Side-chain swaps in an antibody against an Hpt domain

The target is an Hpt domain-containing protein from unclassified Sarcina, or possibly one domain of it: MGLTISEFYSRTGGNYQEVISHLADEKRVARFLKMFLSDPSFESLEEALEQGNVQEAFRAVHTLKGVCLNMGFSGLYKECNKVTEDLRSGNLEAGMQNMPALRQRYRSIVESIGQLDQV

The starting antibody Fv, with heavy (HC) and light (LC) chains each numbered sequentially: VH: EVQLVESGGDLVKPGGSLKLSCAASGFFFDDYMMSWVRQTPDKRLEWVATISADGSSTYYPDTVKGRFTISRDNAKNTLYLQMSSLKSEDTAMYYCTRSRGHDSPFLWNFDYWGQGTSVTVSS VL: NIMMTQSPSSLAVSAGEKVTMNCKSSQSLLYELLDINFLAWYQQKPGQSPKLLIYWADARNSGVPDRFTGSGSGTDFTLTISSVQTEDLAVYYCHQTSDSDSLTFGGGTKLEIK

Folding the sequences together gives this model.
Amino acid sequence: MGLTISEFYSRTGGNYQEVISHLADEKRVARFLKMFLSDPSFESLEEALEQGNVQEAFRAVHTLKGVCLNMGFSGLYKECNKVTEDLRSGNLEAGMQNMPALRQRYRSIVESIGQLDQV
Amino acid sequence: EVQLVESGGDLVKPGGSLKLSCAASGFFFDDYMMSWVRQTPDKRLEWVATISADGSSTYYPDTVKGRFTISRDNAKNTLYLQMSSLKSEDTAMYYCTRSRGHDSPFLWNFDYWGQGTSVTVSS
Amino acid sequence: NIMMTQSPSSLAVSAGEKVTMNCKSSQSLLYELLDINFLAWYQQKPGQSPKLLIYWADARNSGVPDRFTGSGSGTDFTLTISSVQTEDLAVYYCHQTSDSDSLTFGGGTKLEIK
């Protein structure tokens, strides 16, 4: 048996009540979670950081933070916010130091989406 | 508590300019799309402009495109509307509005509104 | 431009009665992949700013009483108030967000309580 929506949010450190308030019901949440797998923001963030492009890295992580807001990914949202503020101030080194925690949260979400029950 | 407070409405002559402001509080301003919506004297509601959370994208209907500019200062939690070449049909109550989330076509519903600022364009 | 037409333009009912008002779009508002209609309903009480009631045609916004029900899909939408209260005196507007260059409102339905 796979994860329920509620179990997904508990496991990934998200806010189940907030996501229901944004996306109405669990059937729609499941559809949005599948769409998240196609969101390019994390890949764009990694590429920009590898290139040392602070401006593009800021834009990418700010977008990812926004997706986390919309989806109720409270844990990943907090990590994105730290990197967003580092890069807003131009501090690439601090942003990169905060990336391991962000990557861990992101991978956990992606793996857990793959374990969802059919709704 | 989410609050949106508009200011800058005034009486102006046709062809004039005016800049509206909206002070936002009670939420992380740079997480949300923001919009201006106006209500004309006959009570019709008209969307005027939308700006993305980071300010990189702007959207306008044809009726104001080229005359109005929406902008935001995320450091000051302030939304702006610069209006120019004003016409009598721009007379309205102007509302600052917040979308239900970050940039998404699915969340483009206005879940909080200010009390409005009145603009009158008259000779 | 997507044209939004509301009917009736006004109506008057007694408290406790059921009210139905309609909104029609000139183009489909249905996003089939997510089963979401880009249609919302707003309520504006006298002297107040508009307030979001329903989004996605049928989802109640937080704090909206159960007596308000949105329904419909595609081009035809309905707002129903199952038992009208005196505080429901307002103008009700539908609004589409399907076209990013044209977020058009309907002309409104004015609800009065006899």

All structures and binding outcomes here are computed, and none comes from an experiment.

LC Asp35 makes a backbone hydrogen bond with the target's Arg28. What does LC D35E do? Prediction: computed binding goes up, and this design becomes the incumbent, the one to build on and compare against. Glu35 keeps that bond, packs against target Arg31 and forms salt bridges with Lys27 and Arg31. The extra methylene probably brings the charge within their reach.

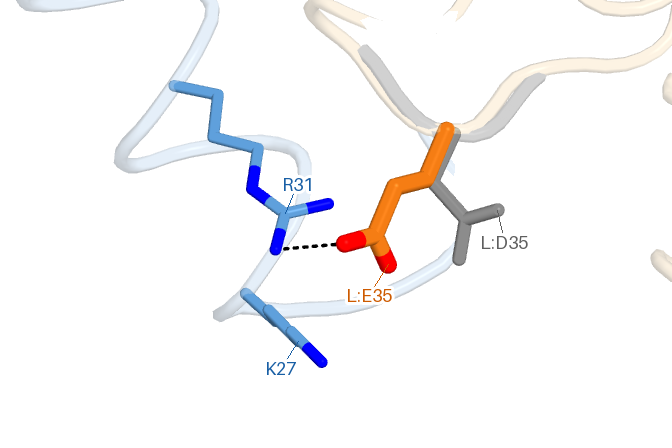
LC D35E beside target Lys27 and Arg31, with the old side chain gray, the new one orange and the target's residues blue. In every panel, a dashed line is a polar contact in that particular model; the text counts only contacts that most of the models share.

HC Asp31 pairs with target Lys65, lies against Leu69 and Tyr77, and hydrogen-bonds to Tyr77. HC Asp54 grazes Arg59 and His62, HC Leu107 rests on Asn70, and HC Asp111 has no steady partner. How does HC D31Y + D54S + L107F + D111E fare? Prediction: it ranks lower and is dropped. Tyr31 keeps the same neighbors but loses the salt bridge, while Phe107 adds target His22, Leu23 and Phe32. The lost charge pair may matter, but no swap is isolated.

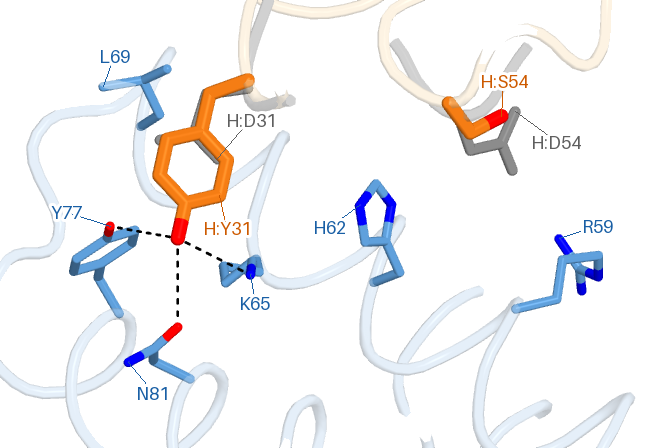
HC D31Y and D54S with target Arg59, His62, Lys65, Leu69, Tyr77 and Asn81.

LC Asp58 forms a salt bridge with target Arg28. What follows from LC D58Y? Prediction: the design is expected to be a much weaker binder, so Asp58 stays. No reliable bound arrangement emerges, plausibly because a bulky neutral ring cannot replace the carboxylate's attraction to arginine.

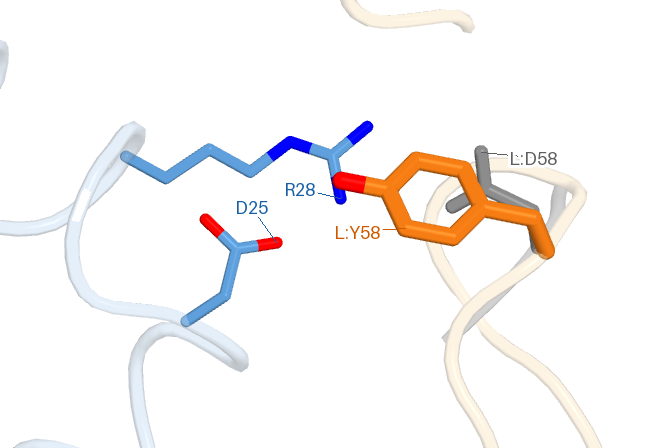
LC D58Y laid onto the earlier pose, near target Asp25 and Arg28.

HC Asp30 pairs with target Arg88, HC Ser104 brushes Asn70, LC Leu33 brushes Arg31, and LC Trp56 covers Leu23, Ala24, Arg28 and Phe32. What about HC D30S + HC S104T + LC L33F + LC W56Y? Prediction: computed binding goes down sharply, and the incumbent stands. The antibody cannot be placed with confidence. A charge and a broad ring go together, so the cause stays open.

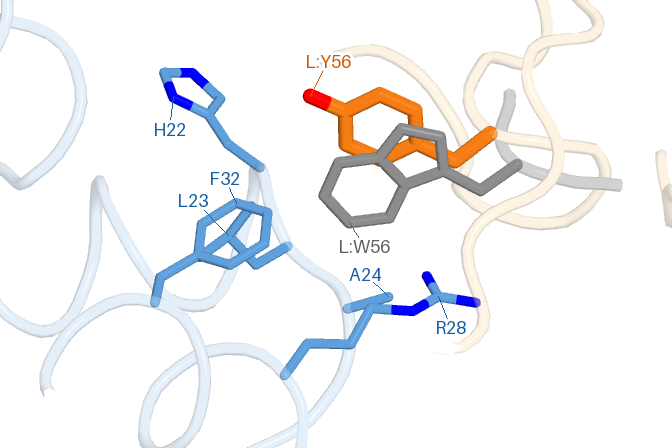
LC W56Y among target His22, Leu23, Ala24, Arg28 and Phe32.

LC Tyr55, a framework residue, hydrogen-bonds to the backbone of target Ser21. Where does LC Y55L land? Prediction: it ranks far lower and is discarded. The binding geometry becomes uncertain. Leucine has no hydroxyl to offer the target's backbone, and the ring may also support the neighboring antibody loops.

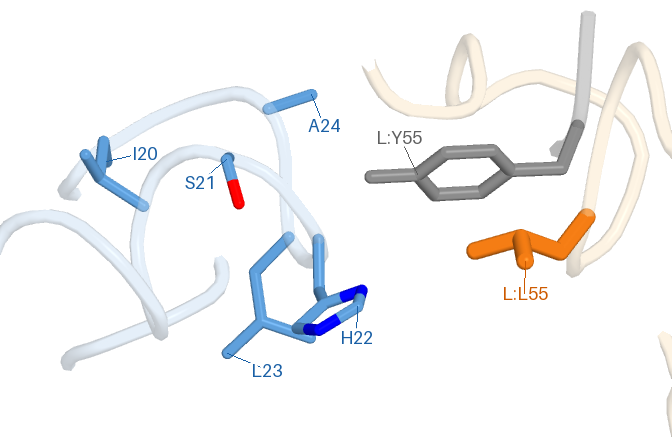
LC Y55L beside the target stretch from Ile20 to Ala24.

HC Asp54 only skims target Arg59 and His62. What does HC D54S do alone? Prediction: predicted binding is essentially unchanged, and Asp54 stays. Ser54 still skims His62. So faint a contact seems to contribute little, which makes this swap an unlikely cause of the earlier combined loss.

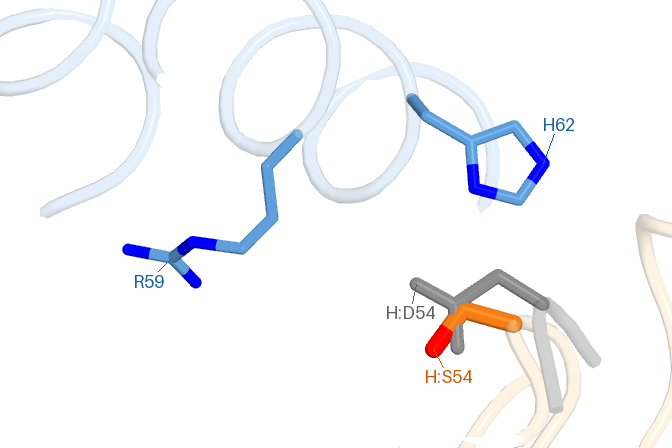
HC D54S near target Arg59 and His62.

HC Ser56 lightly touches target Arg59. How does HC S56I compare? Prediction: it ranks about level with the incumbent and is not adopted. Ile56 does pack against Arg59, but covering a flexible, charged side chain at the rim probably earns little.

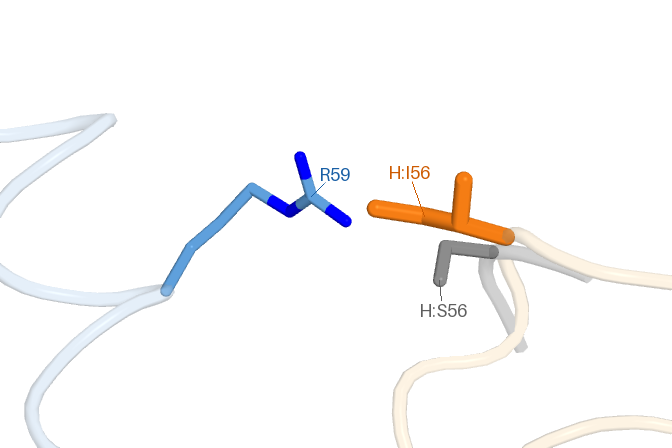
HC S56I next to target Arg59.

HC Leu107, in the third heavy-chain loop, rests on target Asn70. What comes of HC L107Y? Prediction: the swap is predicted to weaken binding and is rejected. Tyr107 adds packing with target Leu23 and a hydrogen bond to the Asn70 backbone, while LC Trp56 loses target Ala24. Accommodating the hydroxyl may shift the fit at a cost greater than the bond repays.

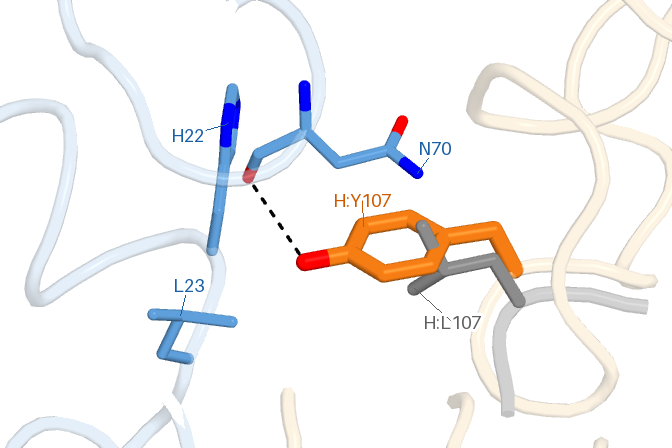
HC L107Y with target His22, Leu23 and Asn70.

HC Asp31 engages target Lys65, Leu69 and Tyr77, HC Phe106 lies on Phe32, HC Leu107 meets Asn70, and LC Glu35 pairs with Lys27 and Arg31. What happens with HC D31S + HC F106L + HC L107F + LC E35D? Prediction: computed binding stays about the same, and the incumbent remains. Ser31 and Asp35 give up the salt bridges, Leu106 still meets Phe32, and Phe107 adds His22, Leu23 and Phe32. Elsewhere, HC Phe28 gains target Tyr77, LC Ile36 gains Arg28, and HC Arg100 adds a hydrogen bond to His22. Gains and losses may be cancelling.

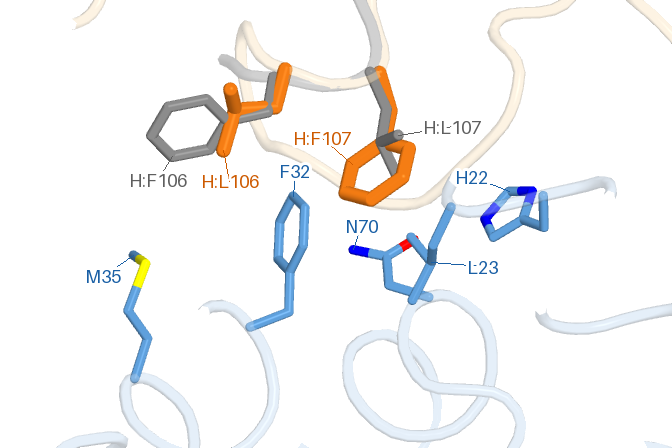
HC L107F and F106L with target His22, Leu23, Phe32, Met35 and Asn70.

LC Ala59 makes only glancing contact with target Ala24. What is the effect of LC A59G? Prediction: predicted binding is greatly reduced, so Ala59 stays. Gly59 has no steady target contact, but so small a loss does not explain the result. Glycine might loosen the loop carrying LC Trp56 and Asp58.

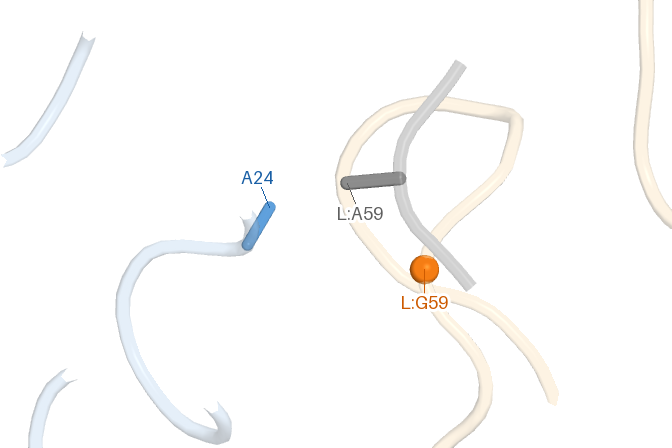
LC A59G beside target Ala24.

LC Trp56 spreads over target Leu23, Ala24, Arg28 and Phe32. What does LC W56Y do by itself? Prediction: the design ranks far below the incumbent and is set aside. Tyr56 retains Leu23 and Arg28 but loses Ala24 and Phe32, although LC Tyr55 picks up Ala24. A single ring appears too small to span this patch, and the swap could account for much of the loss in the combination that included it.

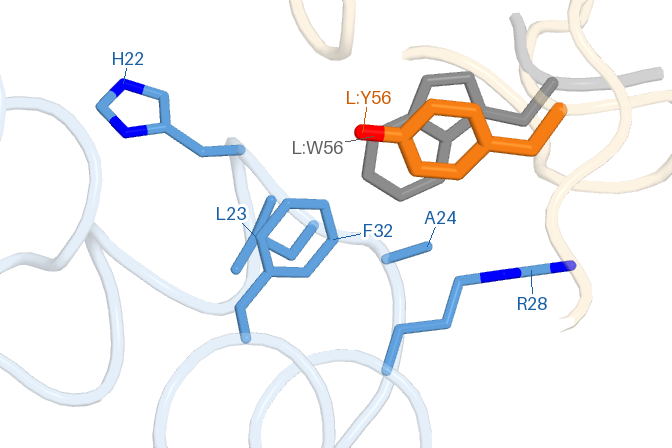
LC W56Y with target His22, Leu23, Ala24, Arg28 and Phe32.

HC Asp31 contacts target Lys65, Leu69 and Tyr77, HC Ser104 grazes Asn70, HC Phe106 meets Phe32, and LC Tyr55 bonds to the Ser21 backbone. How does HC D31G + HC S104F + HC F106M + LC Y55L fare? Prediction: it is expected to be a far weaker binder and is not kept. No dependable complex is found. LC Y55L had that effect alone, so little can be learned about the other swaps.

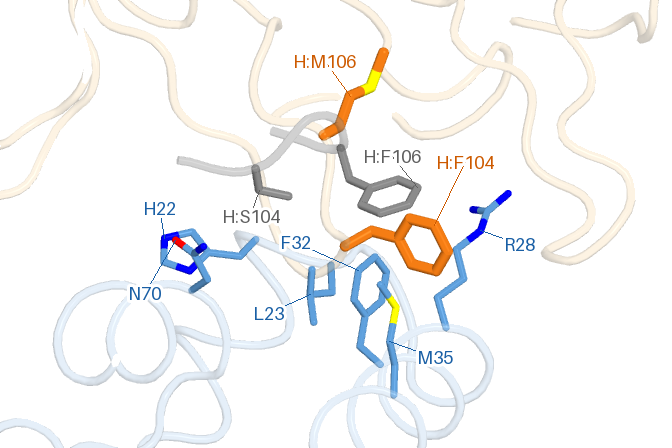
HC S104F and F106M laid onto the earlier pose, with target His22, Leu23, Arg28, Phe32, Met35 and Asn70.

HC His102 sits against target Gly66 and makes a backbone hydrogen bond with Asn70. What does HC H102N bring? Prediction: computed binding goes down steeply, and His102 stays. Asn102 keeps both contacts, so they do not explain the drop. Perhaps the flat imidazole fills the space over the glycine better than an amide does.

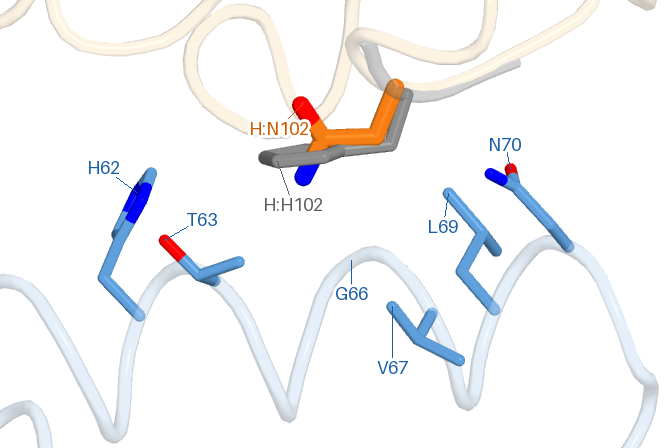
HC H102N with target His62, Thr63, Gly66, Val67, Leu69 and Asn70.

HC Leu107 still packs only against target Asn70. What about HC L107F alone? Prediction: predicted binding is improved, giving a new incumbent. Phe107 reaches target His22, Leu23 and Phe32 as well as Asn70. HC Arg100 gains a hydrogen bond to His22, and HC Asp30 packs against His62. The ring seems to fill a partly hydrophobic space without tyrosine's hydroxyl to accommodate, a benefit that accompanying swaps probably masked earlier.

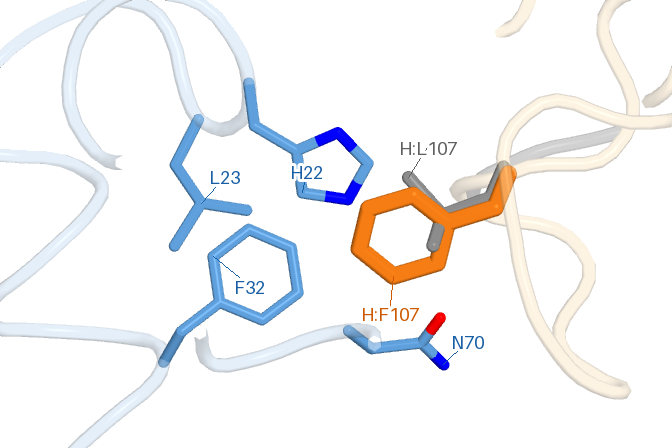
HC L107F among target His22, Leu23, Phe32 and Asn70.

HC Phe28 brushes target Tyr77 and LC Leu33 brushes Arg31, while HC Ser52 and LC Ser98 have no steady partners. Where does HC F28T + HC S52N + LC L33D + LC S98L land? Prediction: it ranks higher and takes over as incumbent. Thr28 grazes Lys65 and Tyr77, Asp33 grazes Arg31, and the other two remain out of steady contact. These contacts do not explain the gain. Extra negative charge near Arg31 might help, but no single swap can be credited.

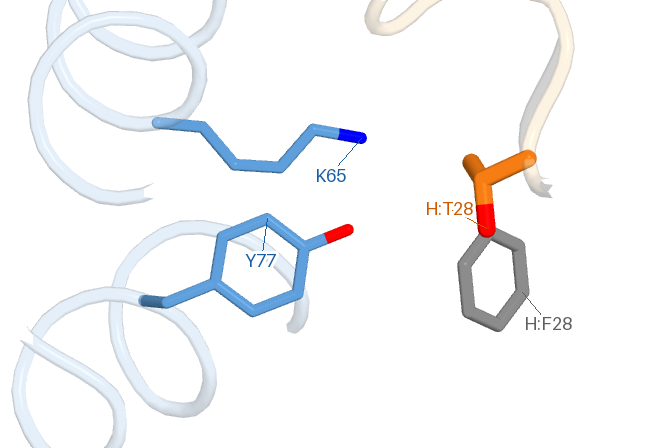
HC F28T near target Lys65 and Tyr77.

HC Phe107 now lies against target His22, Leu23, Phe32 and Asn70. What follows from HC F107G? Prediction: the swap is predicted to weaken binding severely, so Phe107 stays. The antibody no longer has a trustworthy placement. Removing the side chain presumably leaves a cavity and makes the loop more flexible.

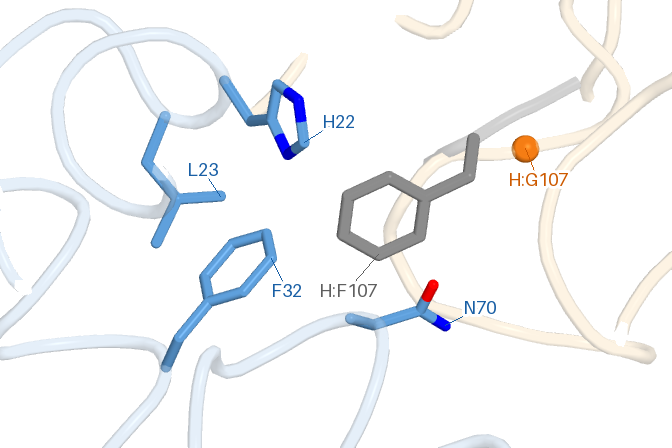
HC F107G with target His22, Leu23, Phe32 and Asn70.

HC Asp30 hydrogen-bonds to target His62 and pairs with Lys65 and Arg88, while HC Asp31 engages Lys65, Leu69 and Tyr77. HC Gly101 skims Leu69 and Asn70, and LC Asp33 skims Arg31. What does HC D30Y + HC D31Q + HC G101L + LC D33E do? Prediction: it ranks far lower, and the incumbent holds. Tyr30 has no steady partner, Gln31 keeps only Leu69, and Glu33 grazes Arg31 and Met35. Leu101 packs against His22 and Asn70, while HC Phe107 loses His22 and HC Tyr32 loses Leu69. Lost salt bridges and crowding by leucine are both plausible causes.

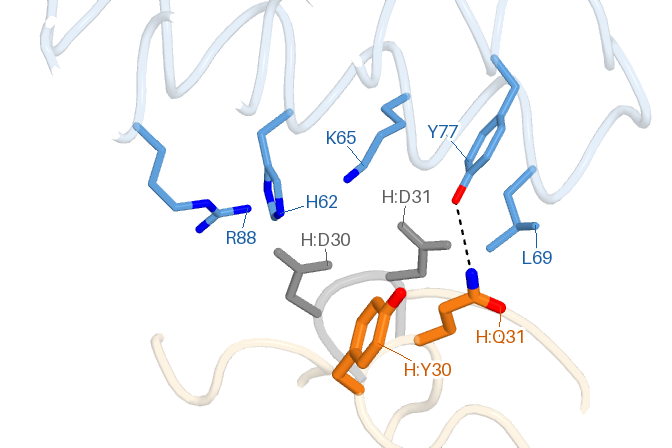
HC D31Q and D30Y with target His62, Lys65, Leu69, Tyr77 and Arg88.

The best design overall carries LC D35E + HC L107F + HC F28T + HC S52N + LC L33D + LC S98L. It ranks far above the start, with a confidently modelled interface.

Its sequence is: VH: EVQLVESGGDLVKPGGSLKLSCAASGFTFDDYMMSWVRQTPDKRLEWVATINADGSSTYYPDTVKGRFTISRDNAKNTLYLQMSSLKSEDTAMYYCTRSRGHDSPFFWNFDYWGQGTSVTVSS VL: NIMMTQSPSSLAVSAGEKVTMNCKSSQSLLYEDLEINFLAWYQQKPGQSPKLLIYWADARNSGVPDRFTGSGSGTDFTLTISSVQTEDLAVYYCHQTLDSDSLTFGGGTKLEIK

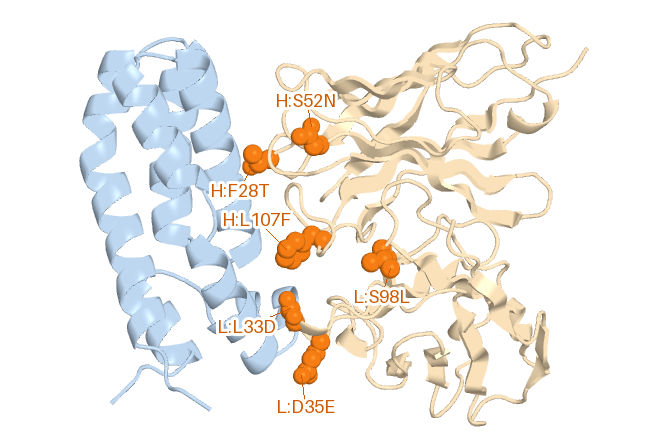
The whole final complex, with the target pale blue, the antibody pale orange and the side chains that differ from the start as orange spheres.

What, then, does this target want? The predictions favor closely fitted rings over the patch around its Leu23 and Phe32: tryptophan at LC 56 and phenylalanine at HC 107, with HC Phe106, LC Leu34 and LC Ile36 packing alongside. They also favor LC Tyr55 bonding to the target's backbone at Ser21 and His22, HC His102 over target Gly66, and alanine at LC 59.

Around that patch, they favor acids facing the target's basic residues: LC Glu35 reaching Lys27 and LC Asp58 paired with Arg28. HC Asp30 and Asp31 serve Lys65 and Arg88, although neither was changed alone. The rim near target Arg59 seems indifferent to the swaps tried. The predictions argue against shrinking or removing the rings at LC 55, LC 56, HC 102 and HC 107, adding a hydroxyl at HC 107, putting glycine at LC 59, or trading the LC 58 charge for bulk.